# Mutating a nanobody against a halobacterial RidA protein

Our target was a RidA family protein from Halobacteria: MRQIETSEVAPSSAPLSQAIVEGDLVFASGQIPREPDGTIITGDIKEQTAQVMENLSSILEESGSSLDNVIKSTVFLTDTEHFDGFNDMYAKYMNEPYPARSAFIVASLARTEIDVEVEVIAKIDE

Our starting binder was a nanobody of 113 residues: QVQLQESGGGLVQAGGSLRLSCAASGNISSSGFSGWYRQAPGKEREFVAAITKRGITFYADSVKGRFTISRDNAKNTVYLQMNSLKPEDTAVYYCASNFKTYWGQGTQVTVSS

The site had a helical face, where the target's Glu47, Glu54 and Glu61 lay near Ala50, Met89 and Tyr93. Beside it were target Glu8 and a loop running from Glu35 to Gly43. Residues are numbered sequentially along each chain, not by an antibody scheme.

Every structure and binding outcome here came from computation, and none was measured. Each variant was made from, and compared with, the best design so far, which we will call the baseline.

## Variant 1

We begin in the binder's second variable loop, CDR2, with arginine 54 to histidine and isoleucine 56 to proline. The arginine had formed salt bridges with target Glu54 and Glu61, while the isoleucine rested against target Lys92 and Tyr93.

In the prediction, this pair seemed highly unfavorable to binding. No reliable bound arrangement emerged. Lost charge or a proline-strained backbone could have been responsible.

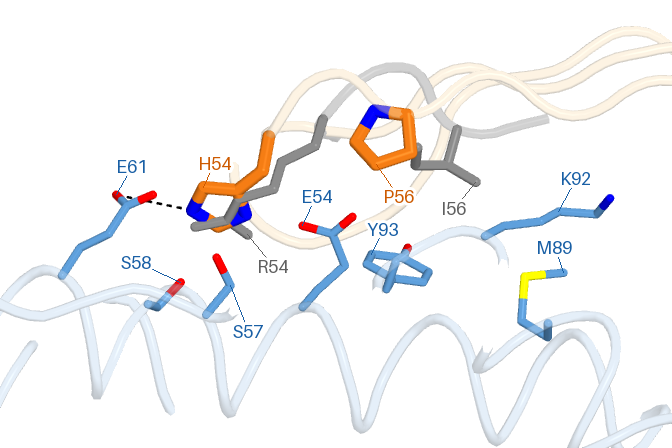
Arginine 54 to histidine and isoleucine 56 to proline, with old side chains gray, new ones orange, and target residues including Glu54, Glu61 and Tyr93 blue. These views use one predicted model apiece and draw its polar contacts as dashes; some don't hold up in repeat predictions, and the text doesn't count them.

## Variant 2

Next came phenylalanine 58 to aspartate in CDR2 and phenylalanine 99 to methionine in CDR3. The first ring had covered target Lys46, Glu47, Ala50 and Met89, and the second Ile41 and Glu47.

Together they rendered the binder far less potent in predicted binding, again without a trustworthy complex. A carboxylate near target Glu47 would plausibly have been repelled, although the two mutations were not separated.

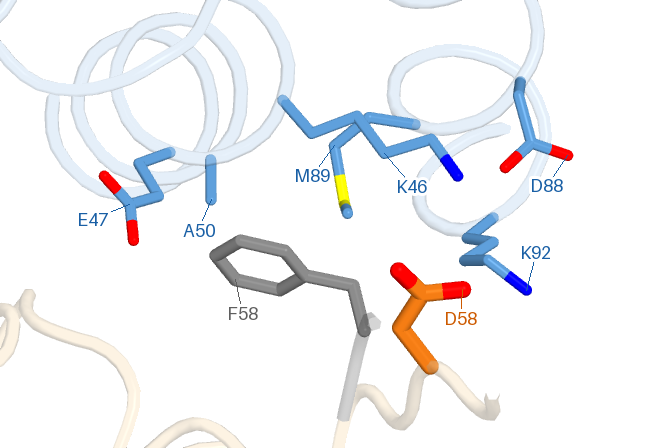
Phenylalanine 58 to aspartate, near target Lys46, Glu47, Ala50 and Met89.

## Variant 3

Here arginine 54 to histidine accompanied lysine 100 to serine in CDR3. The arginine had hydrogen-bonded to target Ser57 and Ser58 besides making its salt bridges; the lysine only grazed Thr42 and Glu47.

Afterward, the binder was predicted to hold on more loosely than the baseline. Its His54 merely hydrogen-bonded to target Glu54, and its Ser100 brushed Glu35. Removing positive charges probably suited this acidic surface poorly.

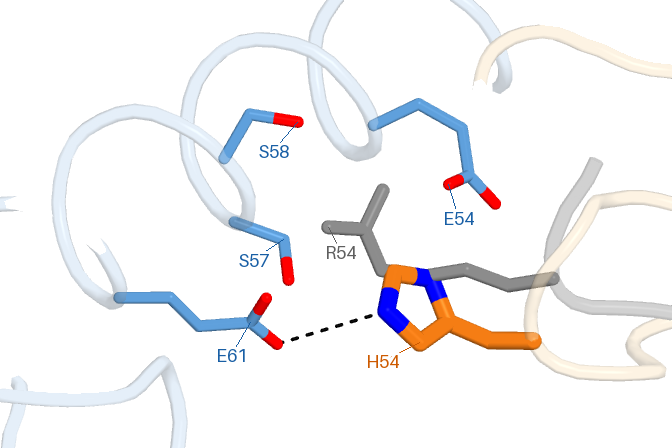
Arginine 54 to histidine, beside target Glu54, Ser57, Ser58 and Glu61.

## Variant 4

Now consider threonine 52 to methionine, in CDR2. The threonine had touched target Glu54 and hydrogen-bonded to it.

Introducing methionine increased predicted affinity, and this became the baseline. Binder Met52 gave up the hydrogen bond but lay against both Ala50 and Glu54 of the target. The longer, nonpolar side chain presumably covered the helix well enough to outweigh contacts lost by binder Phe33 and Tyr59.

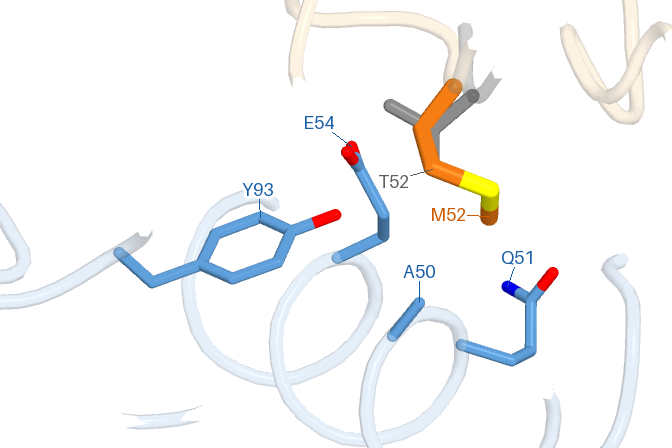
Threonine 52 to methionine, with target Ala50, Gln51, Glu54 and Tyr93.

## Variant 5

This variant combined glycine 32 to asparagine in CDR1 with threonine 101 to arginine in CDR3. The glycine had no lasting contact, and the threonine scarcely reached target Thr39.

The mutations greatly boosted predicted affinity, and both were carried forward. Binder Asn32 settled against target Gln51 and Glu54, while Arg101 made a salt bridge to target Asp37 and a hydrogen bond to Thr39. Binder Asn98 also engaged target Glu35. Two nearly idle positions had found partners, and either or both could explain the gain.

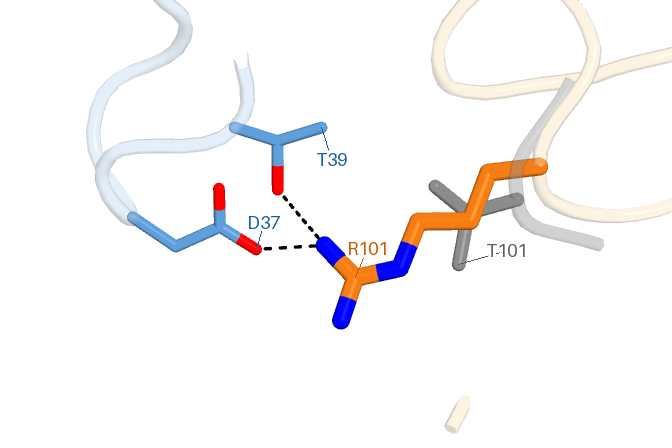
Threonine 101 to arginine, with target Asp37 and Thr39.

## Variant 6

What about phenylalanine 99 to tryptophan? The phenylalanine sat among target Glu35, Ile41, Glu47 and Gln51.

Placed in the baseline, tryptophan seemed unfavorable to modelled binding. It kept those neighbors and hydrogen-bonded to Gln51, but binder Asn32, Tyr37 and Phe58 each lost a contact. The larger ring may have been accommodated at the expense of the surrounding fit.

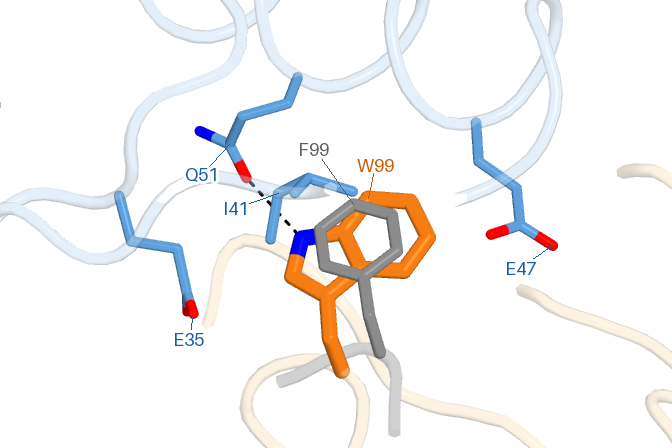
Phenylalanine 99 to tryptophan, among target Glu35, Ile41, Glu47 and Gln51.

## Variant 7

Arginine 54 to histidine then came alone. In this baseline, the arginine paired with target Glu8, Glu54 and Glu61 and hydrogen-bonded to Ser57 and Ser58.

The mutation made for a much less potent binder, according to the prediction. Histidine reached only target Glu54, and contacts around target Glu35 were rearranged. With the mutation isolated, we can infer that a short, mostly neutral ring could not replace arginine's reach and charge.

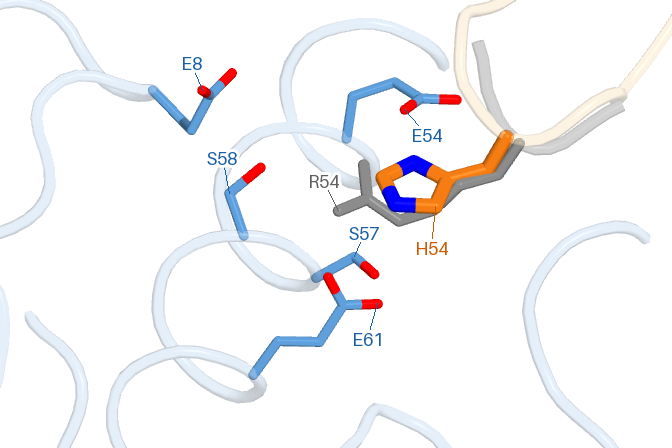
Arginine 54 to histidine, with target Glu8, Glu54, Ser57, Ser58 and Glu61.

## Variant 8

Arginine 54 to histidine was next paired with isoleucine 56 to valine. The old residues had faced the target's glutamate cluster and its Lys92 and Tyr93, respectively.

After these mutations, the modelled grip was far looser than the baseline's. Valine preserved the isoleucine's contacts, whereas histidine again kept only target Glu54. Losing the arginine was the likelier cause.

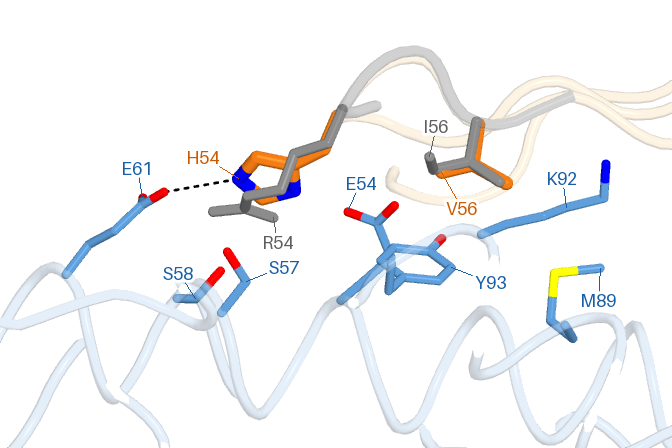
Arginine 54 to histidine and isoleucine 56 to valine, near target Glu54, Glu61, Lys92 and Tyr93.

## Variant 9

We turn to CDR1 and serine 30 to tyrosine. The serine had only skimmed target Pro36.

Introducing tyrosine decreased computed affinity. The ring leaned on target Ser7 and Pro36, while binder Asn98 stopped packing against target Glu35. These contacts did not clearly explain the decline, but notice that touching more of the target locally was no guarantee of improvement.

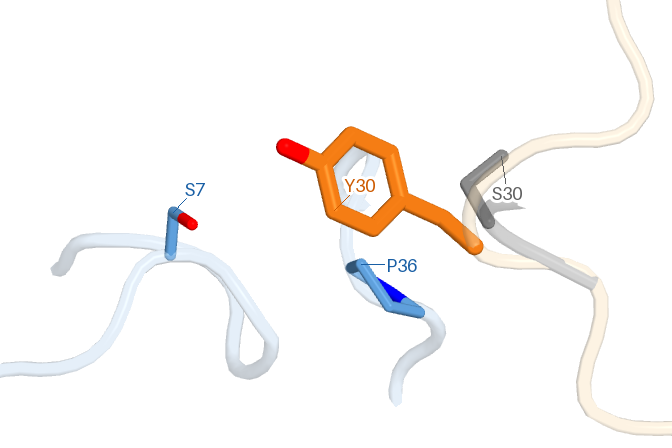
Serine 30 to tyrosine, beside target Ser7 and Pro36.

## Variant 10

Threonine 57 to isoleucine, in CDR2, came with phenylalanine 99 to leucine. The threonine had grazed target Lys92, and the phenylalanine contacted Glu35, Ile41, Glu47 and Gln51.

The pair severely compromised predicted affinity. Binder Ile57 remained marginal, while Leu99 no longer reached target Glu47 or Gln51. This suggested that a broad aromatic face mattered, though a cost from the isoleucine could not be excluded.

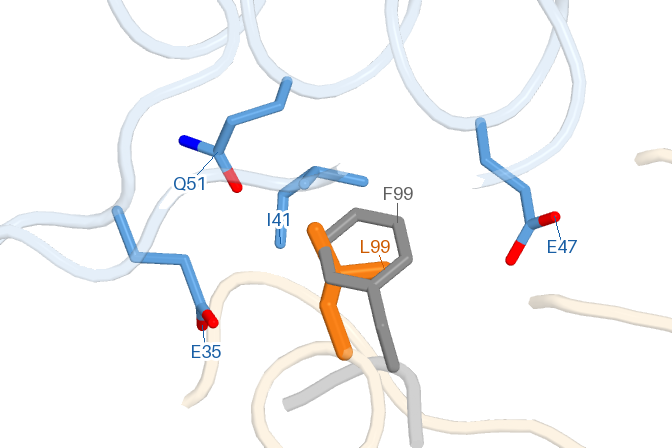
Phenylalanine 99 to leucine, with target Glu35, Ile41, Glu47 and Gln51.

## Variant 11

Serine 30 to glycine removed the small side chain that lay just within reach of target Pro36.

This seemed inconsequential for predicted binding, and the baseline stayed as it was. Glycine made the same glancing contact, so the serine hydroxyl had probably contributed little.

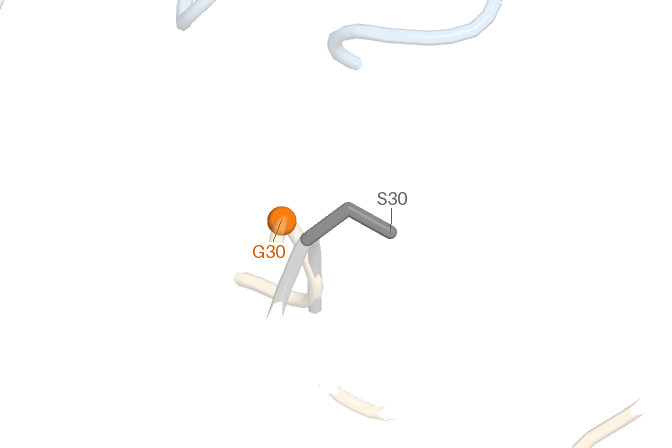
Serine 30 to glycine, with no target residue close enough to be drawn.

## Variant 12

Here asparagine 32 to glutamine joined arginine 54 to histidine. The asparagine had rested on target Gln51 and Glu54, and the arginine spanned the target's glutamate cluster.

The combination was predicted to render binding far weaker. Binder Gln32 shifted to target Pro36, and the histidine contacted only target Glu54. Since histidine alone had already been very costly, we learned little about the glutamine's effect.

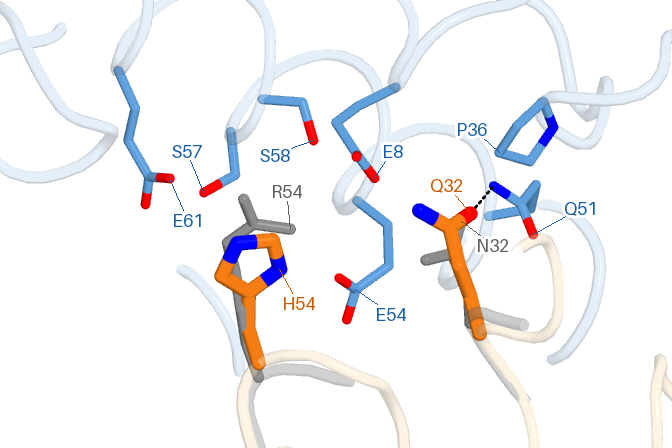
Arginine 54 to histidine and asparagine 32 to glutamine, near target Pro36, Gln51, Glu54 and Glu61.

## Variant 13

Two CDR1 mutations followed, serine 30 to alanine and asparagine 32 to tyrosine. The serine had brushed target Pro36, and the asparagine lay against Gln51 and Glu54.

With both in place, the binder was expected to hold on more loosely. Alanine made no sustained contact. Tyrosine kept the asparagine's partners, added target Pro36, and hydrogen-bonded to target Ser58 and the Glu8 backbone. The contacts left this outcome unexplained.

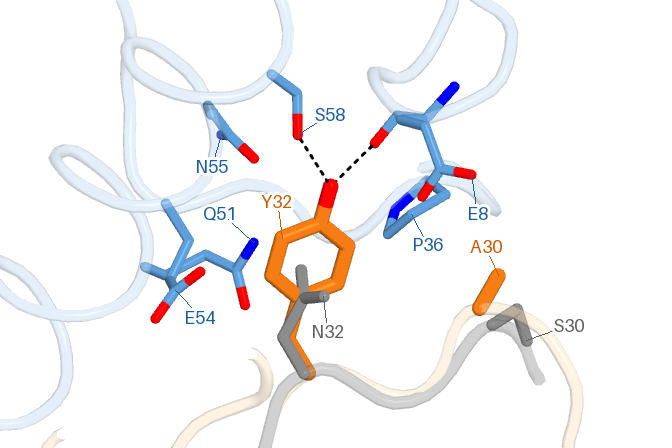
Asparagine 32 to tyrosine and serine 30 to alanine, near target Glu8, Pro36, Gln51, Glu54 and Ser58.

## Variant 14

Now take phenylalanine 58 to isoleucine with phenylalanine 99 to tyrosine. The former ring touched target Lys46, Glu47 and Met89, and the latter Glu35, Ile41, Glu47 and Gln51.

Introducing the pair increased predicted affinity, giving us a new baseline. Binder Ile58 kept the same partners. Tyr99 lay along the target loop from Thr39 to Thr42, hydrogen-bonding to Thr42 and the backbone of Thr42 and Gly43. The backbones of binder Asn32, Phe33 and Tyr99 also bonded to target Glu35, although some links disappeared, including that between binder Arg54 and target Glu8. The new hydroxyl plausibly anchored the ring to the loop, but neither mutation was tested alone.

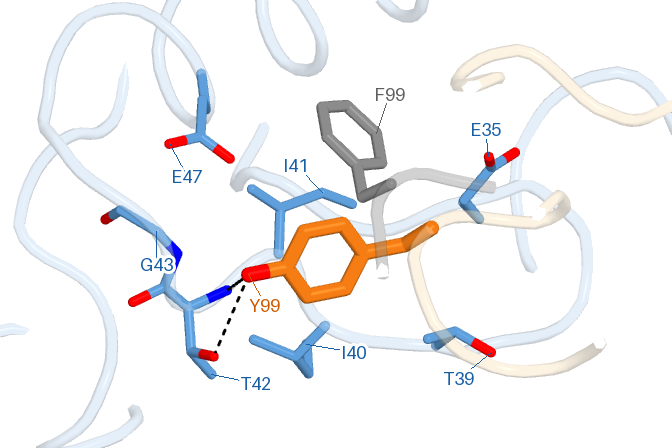
Phenylalanine 99 to tyrosine, with target Glu35, Thr39 through Gly43, and Glu47.

## Variant 15

In CDR3, asparagine 98 to glycine accompanied tyrosine 99 to tryptophan. The asparagine had hydrogen-bonded to target Asp37, and the tyrosine to Glu35, Thr42 and Gly43.

These mutations sharply compromised computed affinity. Glycine only grazed target Glu35, and tryptophan faced Glu47 and Gln51, abandoning Thr42 and Gly43. The backbone bonds from CDR1 to target Glu35 also vanished. Both the missing hydroxyl and a floppier backbone may have contributed.

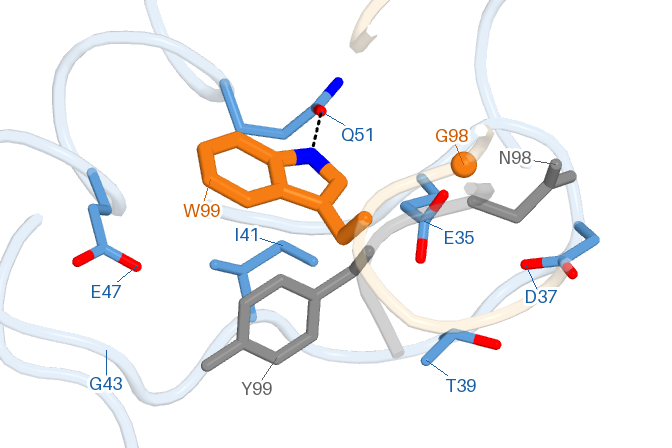
Tyrosine 99 to tryptophan and asparagine 98 to glycine, near target Glu35, Asp37, Ile41 and Gln51.

## Variant 16

Next was asparagine 32 to arginine. The asparagine fitted against target Pro36 and Gln51, hydrogen-bonding to Gln51 and, through its backbone, to Glu35.

Arginine here seemed strongly unfavorable to predicted binding. It hardly met target Glu35 and lost the other partners. Even on an acidic surface, positive charge apparently needed the right geometry, and this position probably suited a compact side chain.

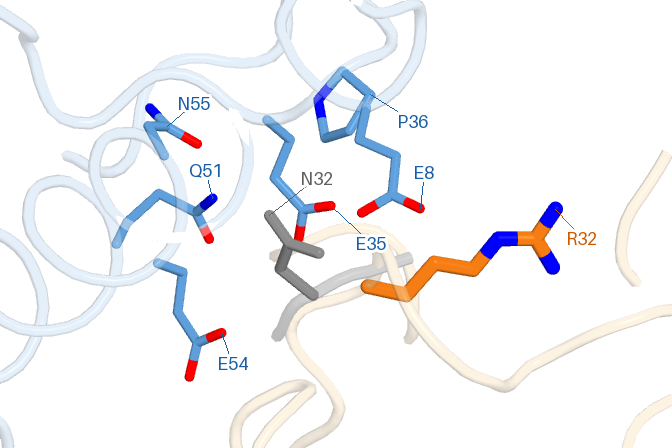
Asparagine 32 to arginine, near target Glu35, Pro36, Gln51 and Glu54.

## Variant 17

Isoleucine 58 to proline changed the residue lying over target Lys46, Glu47 and Met89.

Proline rendered the modelled binder far less potent. It lost target Glu47, and hydrogen bonds from binder Asn32 to target Gln51 and from binder Tyr99 to target Thr42 disappeared, despite gains elsewhere. Lacking an amide hydrogen, proline may have disturbed its strand and shifted the interface.

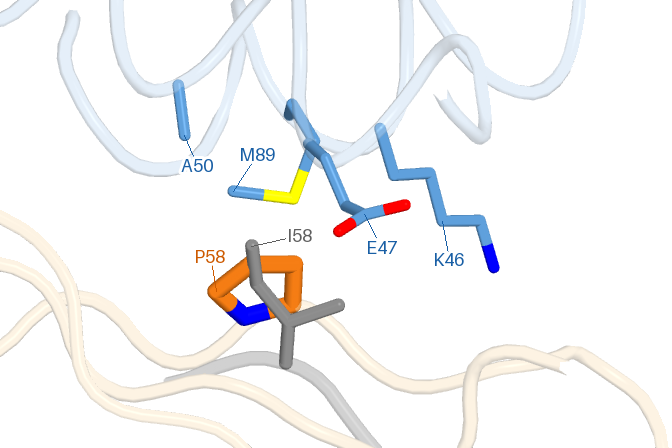
Isoleucine 58 to proline, with target Lys46, Glu47, Ala50 and Met89.

## Variant 18

Tyrosine 99 to glutamine came with arginine 101 to asparagine. The tyrosine had lined the target loop, and the arginine paired with target Asp37.

After these mutations, the predicted hold was far looser. Binder Gln99 retained only target Ile41 and a bond to the Thr42 backbone, while Asn101 engaged target Thr39. Small neutral amides apparently could not replace a ring and a salt bridge together.

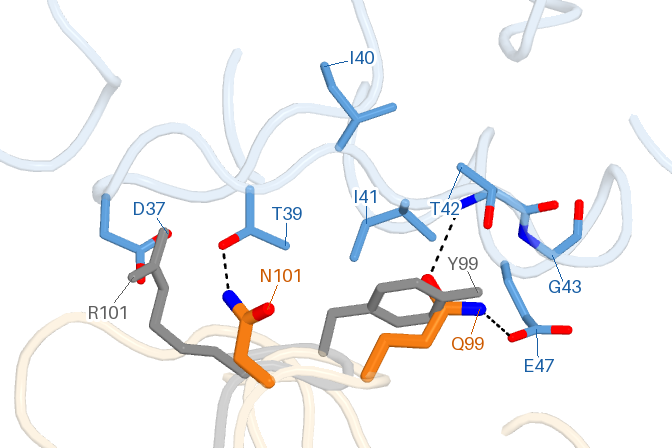
Tyrosine 99 to glutamine and arginine 101 to asparagine, near target Asp37, Thr39, Ile41 and Thr42.

## Variant 19

Isoleucine 58 to tryptophan enlarged the side chain facing target Lys46, Glu47 and Met89.

Introducing tryptophan decreased expected affinity. It traded target Lys46 for Ala50, and although binder Tyr99 gained target Glu47, binder Phe33, Phe47 and Met52 each lost a contact. Its bulk probably disturbed the neighboring packing.

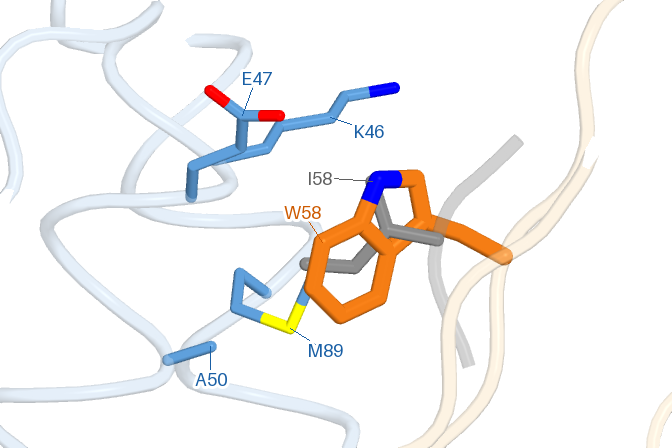
Isoleucine 58 to tryptophan, with target Lys46, Glu47, Ala50 and Met89.

## What the predictions favored

The best design overall was variant 14: QVQLQESGGGLVQAGGSLRLSCAASGNISSSNFSGWYRQAPGKEREFVAAIMKRGITIYADSVKGRFTISRDNAKNTVYLQMNSLKPEDTAVYYCASNYKRYWGQGTQVTVSS

It carried glycine 32 to asparagine, threonine 52 to methionine, phenylalanine 58 to isoleucine, phenylalanine 99 to tyrosine and threonine 101 to arginine. Its predicted binding was far better than that of the starting design.

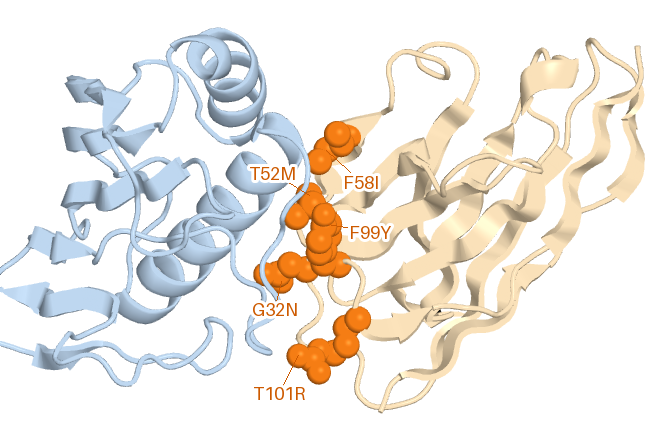
The final complex, with the target pale blue, the binder pale orange, and side chains that differ from the start as orange spheres.

So what did this target want? Along its helices, the predictions favored a long, positive side chain at binder position 54, reaching target Glu54 and Glu61, with binder Lys53 paired to target Glu8. Next to that, they favored moderately sized hydrophobic residues, the binder's Met52, Ile56 and Ile58, over the patch around target Ala50, Met89 and Tyr93.

At the target's loop, the favored combination was a compact amide at binder position 32, a hydroxyl-bearing ring at 99, and Asn98 and Arg101 facing target Asp37. Because the mutations here arrived in pairs, their individual contributions remained uncertain. Binder position 30 tolerated glycine but fared worse with tyrosine.

The predictions argued against histidine at binder position 54, arginine at 32, proline at 58, and tryptophan at 58 or 99. Variants with aspartate at 58, proline at 56 or no aromatic ring at 99 also fared poorly, though each carried a second mutation. Charge and bulk appeared to help only where the side chain could reach a partner and leave the surrounding fit largely intact.